Student: The target is a DUF552 domain-containing protein from Archaeoglobi: MGIIDKILGKSEKLNIDEYEELDLSEYEAEISEAAGVYIRVAEVTGLNEVPEIKREIYDGNIVVADIAFIKHDKLTLDRVLKDLRQLAEDVKGDIVGLGEDYVIITPTGIKVDRNKIRSSSR

The starting nanobody, numbered sequentially, is: QVQLVESGGGSVQAGGSLRLSCVASGDTFNIDVMGWFRQAPGKEREGVAALNTGSGSTYYADSVKGRFTVSLDNAKNTVYLQMNSLKPEDTALYYCAASLGYFGFLLSWALYDYWGQGTQVTVSA

Predicted complex (target, then binder):
């Protein structure tokens, strides 16, 4: 029971079929805690980070983009946000702002529920 | 699902005024931000004014500050754009937009969930 909680390992990602592993048994040492989905934080200073964000989204991860560095450059901000929206639409994921400095982008199969958890009022 | 219907567009001479209205209907409970955008032929859509429906905070593009005022009537789920001292460069198709559930960048169109069909504003010299 307890060891099974650690079954999902990082090793499954790099084509583990290749040597998998006959080596088994383990064990807690062998049991990996790799997440099925990671949340990655990106510091966006311009358009150069967009390709890396795209790769994470294509890999099925969530990205939280910190855009505080470019908020005063309206042209760059608009271009970055257009590219990120197109990305979210292309994979049928989602894009939403979170506060004034962050944008959440999600991959295929993950959406941001706009229905906030809150008490009885706004 | 949210539906947005704009009205109040029209033609006016430079220096004149118009008031645009946008009525929101449907699942309006979670609308967090209402915004006004505009698009002139051959240009990209740009943010004009926005309002946070909870706090009442407003934000304006530099090109319209002091001339335009955005306001909200919560009881009618209606946002207004009062446009004074209009200039020929204000000529555009004006869109109402809403963002649900989260506070976004108020003049960045890419973060708005729902859009109206637009109302034309034409300002002649």
């Amino acid at each position: 029971m307890g060891i099974i909680d650690k079954i999902l390992g990082k090793s499954e990602k790099l084509n583990i079929d290749e040597y998998e592993e006959l080596d088994l048994s383990e064990y807690e040492a062998e049991i990996s805690e790799a997440a099925g989905v990671y949340i990655r934080v990106a510091e966006v200073t311009g358009l150069n980070e967009v390709p890396e964000i795209k790769r994470e989204i294509y890999d099925g991860n969530i990205v939280v983009a910190d855009i505080a560095f470019i908020k005063h450059d309206k042209l760059t901000l608009d271009r970055v946000l257009k590219d990120l929206r197109q990305l979210a639409e292309d994979v049928k994921g989602d894009i939403v702002g979170l506060g004034e400095d962050y944008v959440i982008i999600t991959p295929t199969g993950i959406k941001v529920d706009r229905n906030k958890i809150r008490s009885s009022s706004r | 699902q949210v539906q947005l219907v704009e009205s109040g567009g029209g033609s006016v001479q430079a220096g004149g005024s118009l008031r645009l209205s946008c009525v929101a209907s449907g699942d309006t409970f979670n609308i967090d931000v209402m915004g006004w955008f505009r698009q002139a032929p051959g240009k990209e859509r740009e943010g004009v004014a926005a309002l946070n429906t909870g706090s009442g905070s407003t934000y304006y593009a530099d090109s319209v500050k002091g001339r335009f005022t955005v306001s909200l009537d919560n009881a009618k789920n209606t946002v207004y754009l009062q446009m004074n001292s209009l200039k020929p460069e204000d000529t555009a198709l004006y869109y109402c937009a809403a963002s649900l559930g989260y506070f976004g960048f108020l003049l960045s169109w890419a973060l708005y969930d729902y859009w109206g069909q637009g109302t034309q504003v034409t300002v002649s010299a």

Tutor: Every structure and binding effect here is a model's prediction, not a measurement.

Student: The binder's Gly104, in CDR3, grazes target Gly99. Does G104D make it a weaker binder?

Tutor: No, predicted binding is about unchanged, so we keep the starting design. Asp104 forms a salt bridge with target Lys71 but sits against target Glu100, so attraction and repulsion may cancel.

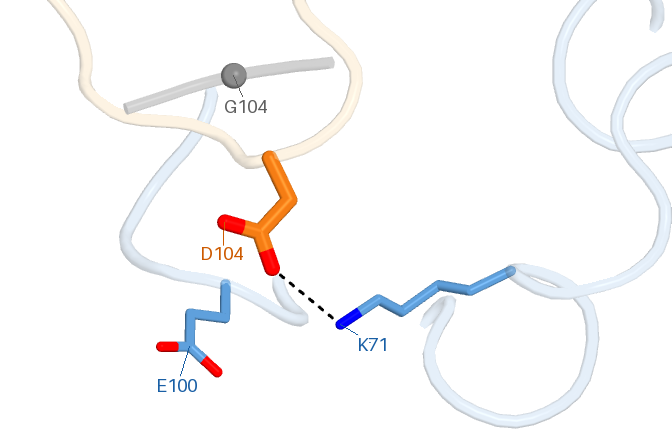
G104D near target Lys71 and Glu100, old binder overlaid on the new pose, with the old side chain gray, the new orange and target residues blue. In every panel, a dashed line is a polar contact in that particular model; only those that persist from model to model count as bonds in the text.

Student: Quick check on G104R, the opposite charge at that glycine: gain, loss, or wash?

Tutor: A predicted wash. Arg104 forms a salt bridge with target Glu100, but an exposed ion pair may gain little over contact with water.

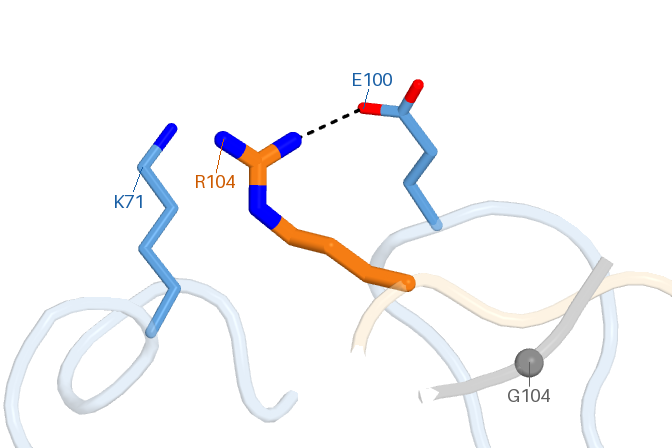
G104R near target Lys71 and Glu100, old binder overlaid on the new pose.

Student: Binder Tyr112 hydrogen-bonds to target Arg85 through its backbone. Does Y112F weaken the interaction?

Tutor: No, the modelled interaction is essentially unaffected. Phe112 keeps that backbone bond, so the hydroxyl seems dispensable.

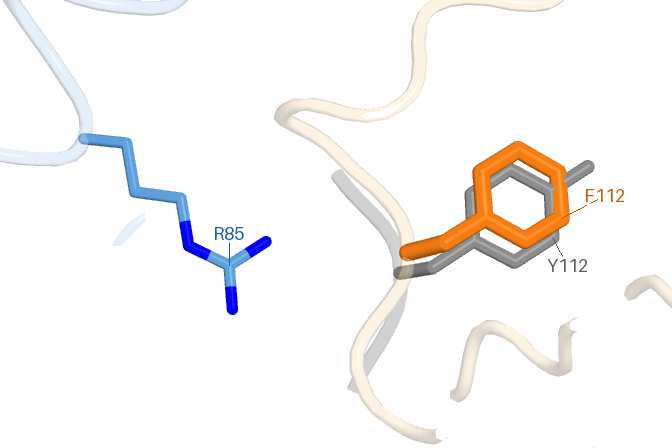
Y112F beside target Arg85.

Student: Binder Phe103 brushes target Gly97, Leu98 and Gly99. Can you tell me whether F103L improves or worsens binding?

Tutor: Neither; it is predicted to be neutral. Leu103 only skims the two glycines, so the ring was probably contributing little.

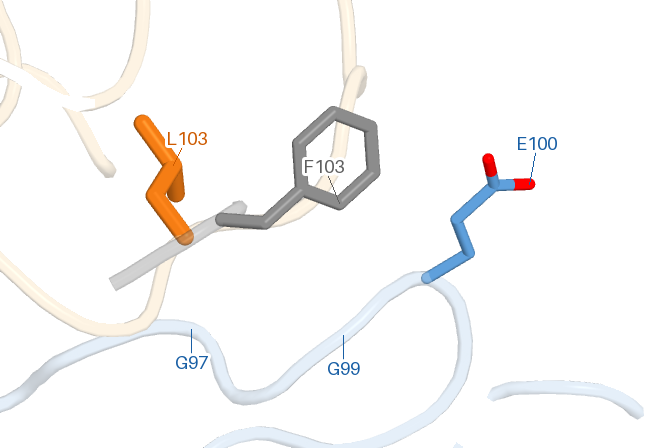
F103L near target Gly97, Gly99 and Glu100.

Student: Binder Gly101 has only glancing contact with target Arg114 and Lys116. Which direction does affinity move with G101Y?

Tutor: Sharply upward in the prediction, making this the running best. Tyr101 packs against target Val96, Leu98, Val112, Arg114 and Lys116, and hydrogen-bonds to the backbone of target Asp113. The ring likely fills a space glycine left empty, covering hydrophobic surface while its hydroxyl finds a polar partner.

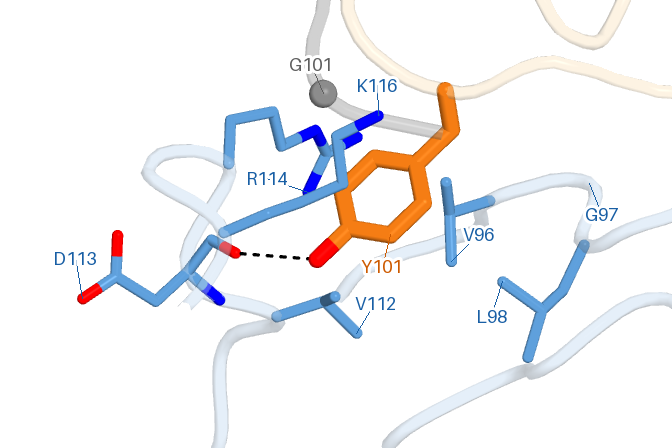
G101Y among target Val96, Leu98, Val112, Asp113, Arg114 and Lys116.

Student: Does Y101N, replacing that packed ring with a small amide, make it a weaker binder?

Tutor: Yes, much weaker by prediction, and Tyr101 stays. The variant has no reliable pose, but asparagine is presumably too short and polar to cover the same patch.

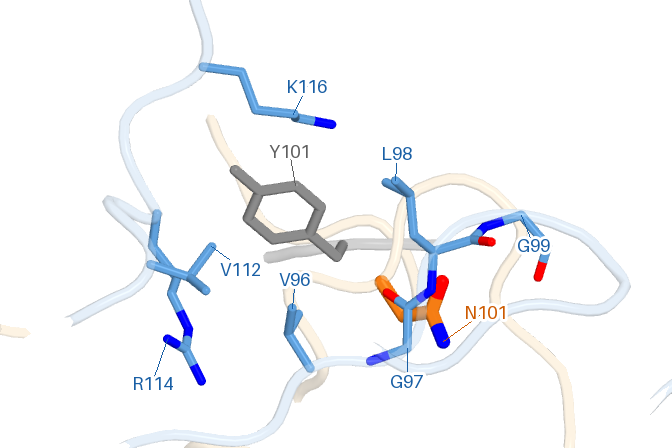
Y101N overlaid on the earlier design's pose, near target Val96, Leu98, Val112, Arg114 and Lys116.

Student: In the running best, binder Gly104 makes a backbone-to-backbone hydrogen bond with target Gly99. Is G104S a gain, loss, or wash?

Tutor: A computed wash, so glycine stays. Ser104 keeps that bond and adds hydrogen bonds to target Lys71 and the Glu100 backbone. As with the charged substitutions, extra polar contacts here seem to buy little.

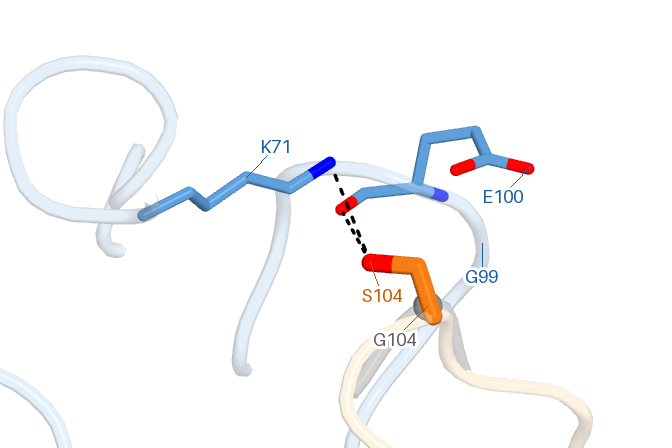
G104S beside target Lys71, Gly99 and Glu100.

Student: Binder Tyr102 lies against target Gly99 and Glu100, bonding backbone to backbone with the first and hydrogen-bonding to the second. Does Y102D weaken the interaction?

Tutor: Yes, the predicted interaction weakens greatly. Asp102 hardly reaches Gly99, and binder Gly104 loses its backbone bond there too. Removing the ring and putting a negative charge near target Glu100 probably unsettles this stretch of CDR3.

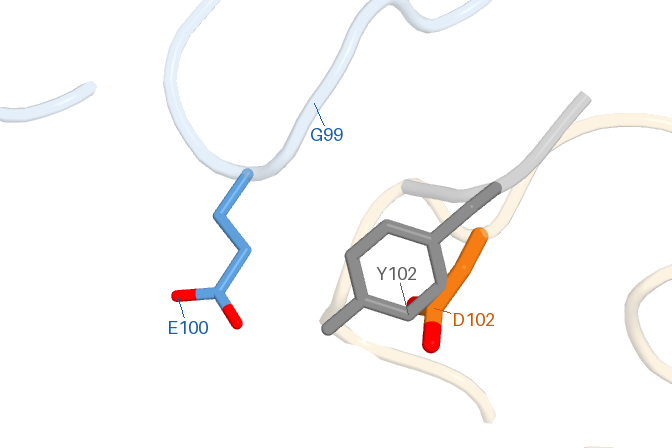
Y102D near target Gly99 and Glu100.

Student: Binder Leu111 nestles against target Leu81, Ile95 and Val103. Does L111M improve or worsen binding?

Tutor: Neither, by prediction, so leucine stays. Met111 touches the same residues, suggesting that a flexible hydrophobic chain of similar size serves equally well.

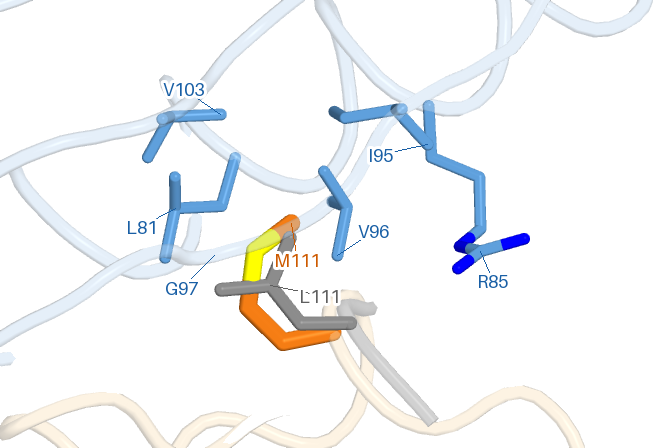
L111M among target Leu81, Ile95 and Val103.

Student: Over in CDR1, binder Phe29 rests on target Arg118. Which way does affinity move with F29E?

Tutor: Nowhere; predicted affinity stays put, and we keep phenylalanine. Glu29 makes no lasting target contact despite its complementary charge, so the ring's contact was probably peripheral.

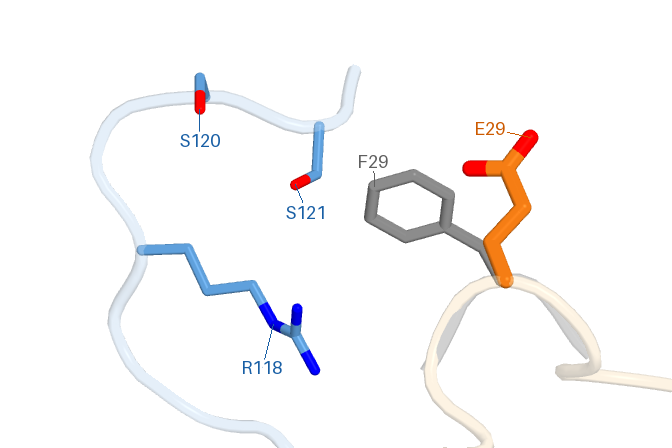
F29E near target Arg118, Ser120 and Ser121.

Student: Back to binder Tyr101, lying between the target's hydrophobic residues and its Arg114 and Lys116. Does Y101K make a weaker binder?

Tutor: Yes, far weaker in the model, with no dependable pose. Lysine has length but lacks a broad ring, and would bring positive charge toward those basic residues. Both could plausibly hurt.

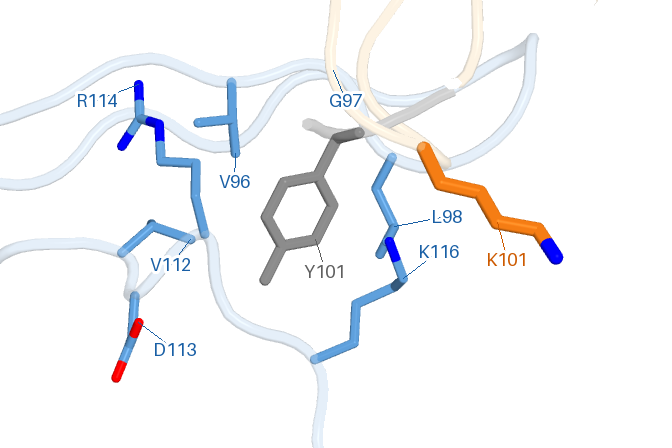
Y101K near target Val96, Leu98, Val112, Arg114 and Lys116.

Student: Binder Ala110 touches Leu81 and Arg85 on the target's helix, and its backbone hydrogen-bonds to Arg85. A110D: gain, loss, or wash?

Tutor: A large predicted loss. No trustworthy pose emerges, so I can only infer that burying a carboxylate against Leu81 costs more than pairing with Arg85 could repay.

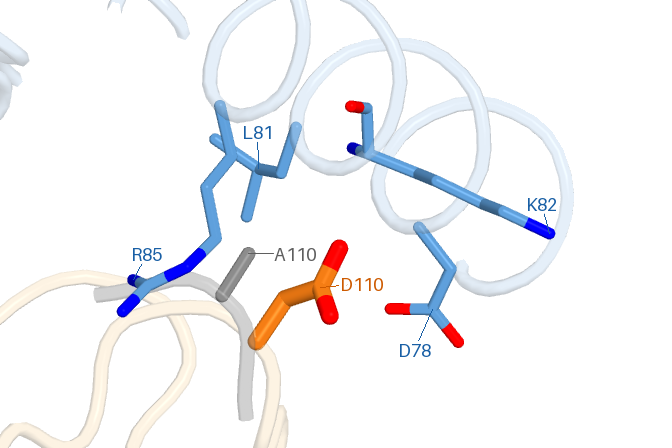
A110D near target Asp78, Leu81, Lys82 and Arg85.

Student: Does L111Y weaken the interaction, given that binder Leu111 sits against target Leu81, Ile95 and Val103?

Tutor: Yes, the model expects a severe weakening and cannot place the binder with confidence. Since methionine is tolerated, tyrosine's rigid bulk or polar hydroxyl probably fits this pocket poorly.

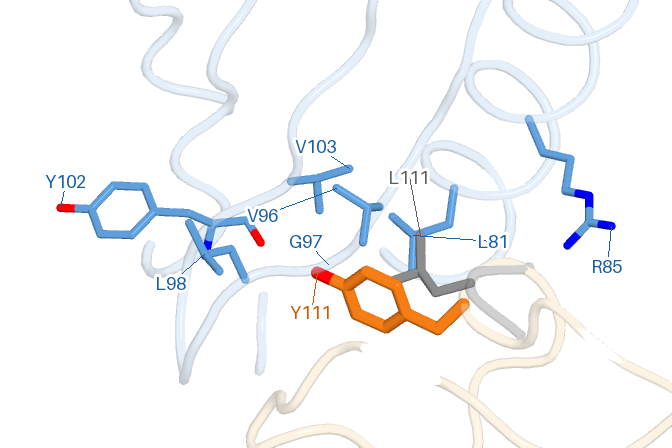
L111Y overlaid on the earlier design's pose, near target Leu81, Arg85, Val96 and Val103.

Student: Binder Leu100 leans on target Arg114, and its backbone hydrogen-bonds to target Lys116. Can you tell me whether L100N improves or worsens binding?

Tutor: It improves predicted binding and joins Tyr101 in the running best. Asn100 makes the same contacts, so they don't explain the gain. A polar side chain may simply suit these charged surroundings better.

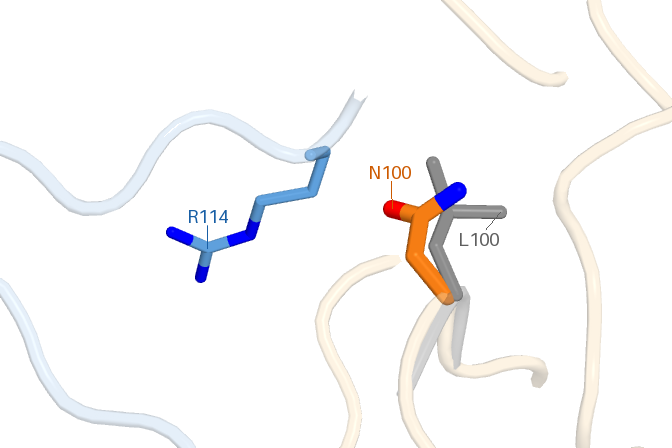
L100N beside target Arg114.

Student: Binder Ser108 hydrogen-bonds to target Asp78. Which direction does affinity move with S108D?

Tutor: Downward, by prediction, so serine stays. Asp108 touches target Leu81 but loses the hydrogen bond and sits close to Asp78, where like charges probably repel.

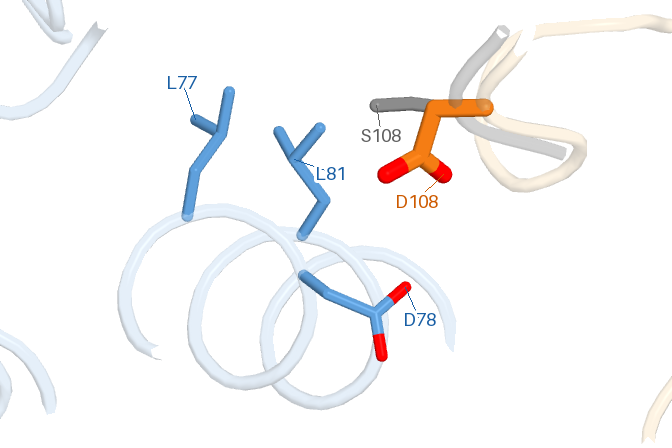
S108D near target Leu77, Asp78 and Leu81.

Student: Does S108G, removing the side chain that bonds to target Asp78, make a weaker binder?

Tutor: No, predicted binding is about the same, and the running best stands. Gly108 scarcely meets Asp78. The hydrogen bond thus seems expendable, which points to the added charge as aspartate's problem.

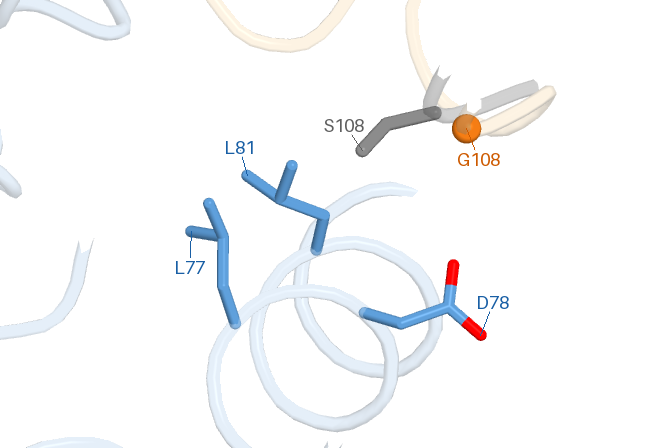
S108G near target Leu77, Asp78 and Leu81.

Student: Which design comes out best overall?

Tutor: The one carrying G101Y and L100N. It is predicted to bind far better than the start, with moderate confidence in its interface: QVQLVESGGGSVQAGGSLRLSCVASGDTFNIDVMGWFRQAPGKEREGVAALNTGSGSTYYADSVKGRFTVSLDNAKNTVYLQMNSLKPEDTALYYCAASNYYFGFLLSWALYDYWGQGTQVTVSA

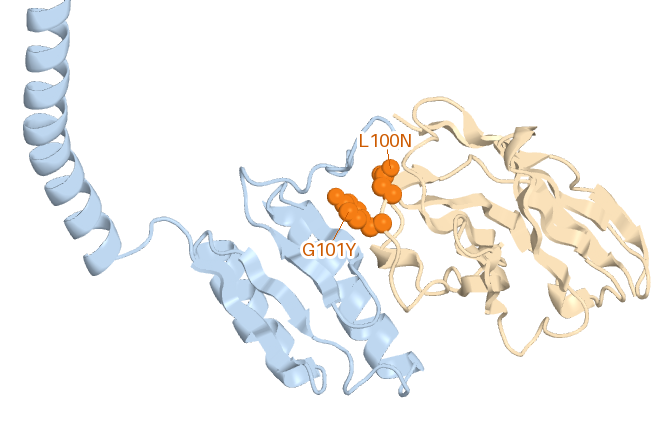
The final complex, target pale blue and binder pale orange, with side chains that differ from the start as orange spheres.

Student: So what does this target want from a binder?

Tutor: The predictions favor an interface carried by CDR3. At binder position 101 they favor tyrosine, covering target Val96, Leu98 and Val112, and at 102 another tyrosine against target Gly99 and Glu100. Position 111 suits leucine or methionine, 110 a small nonpolar alanine, and 100 asparagine over leucine. Binder Phe105 also packs extensively, though no trial tests it.

Binder positions 29, 103, 104 and 112 tolerate the substitutions tried, and new salt bridges at 104 bring no predicted gain. The predictions argue against asparagine or lysine at 101, tyrosine at 111, and aspartate at 102, 108 or 110, where it would face acidic or hydrophobic target surface.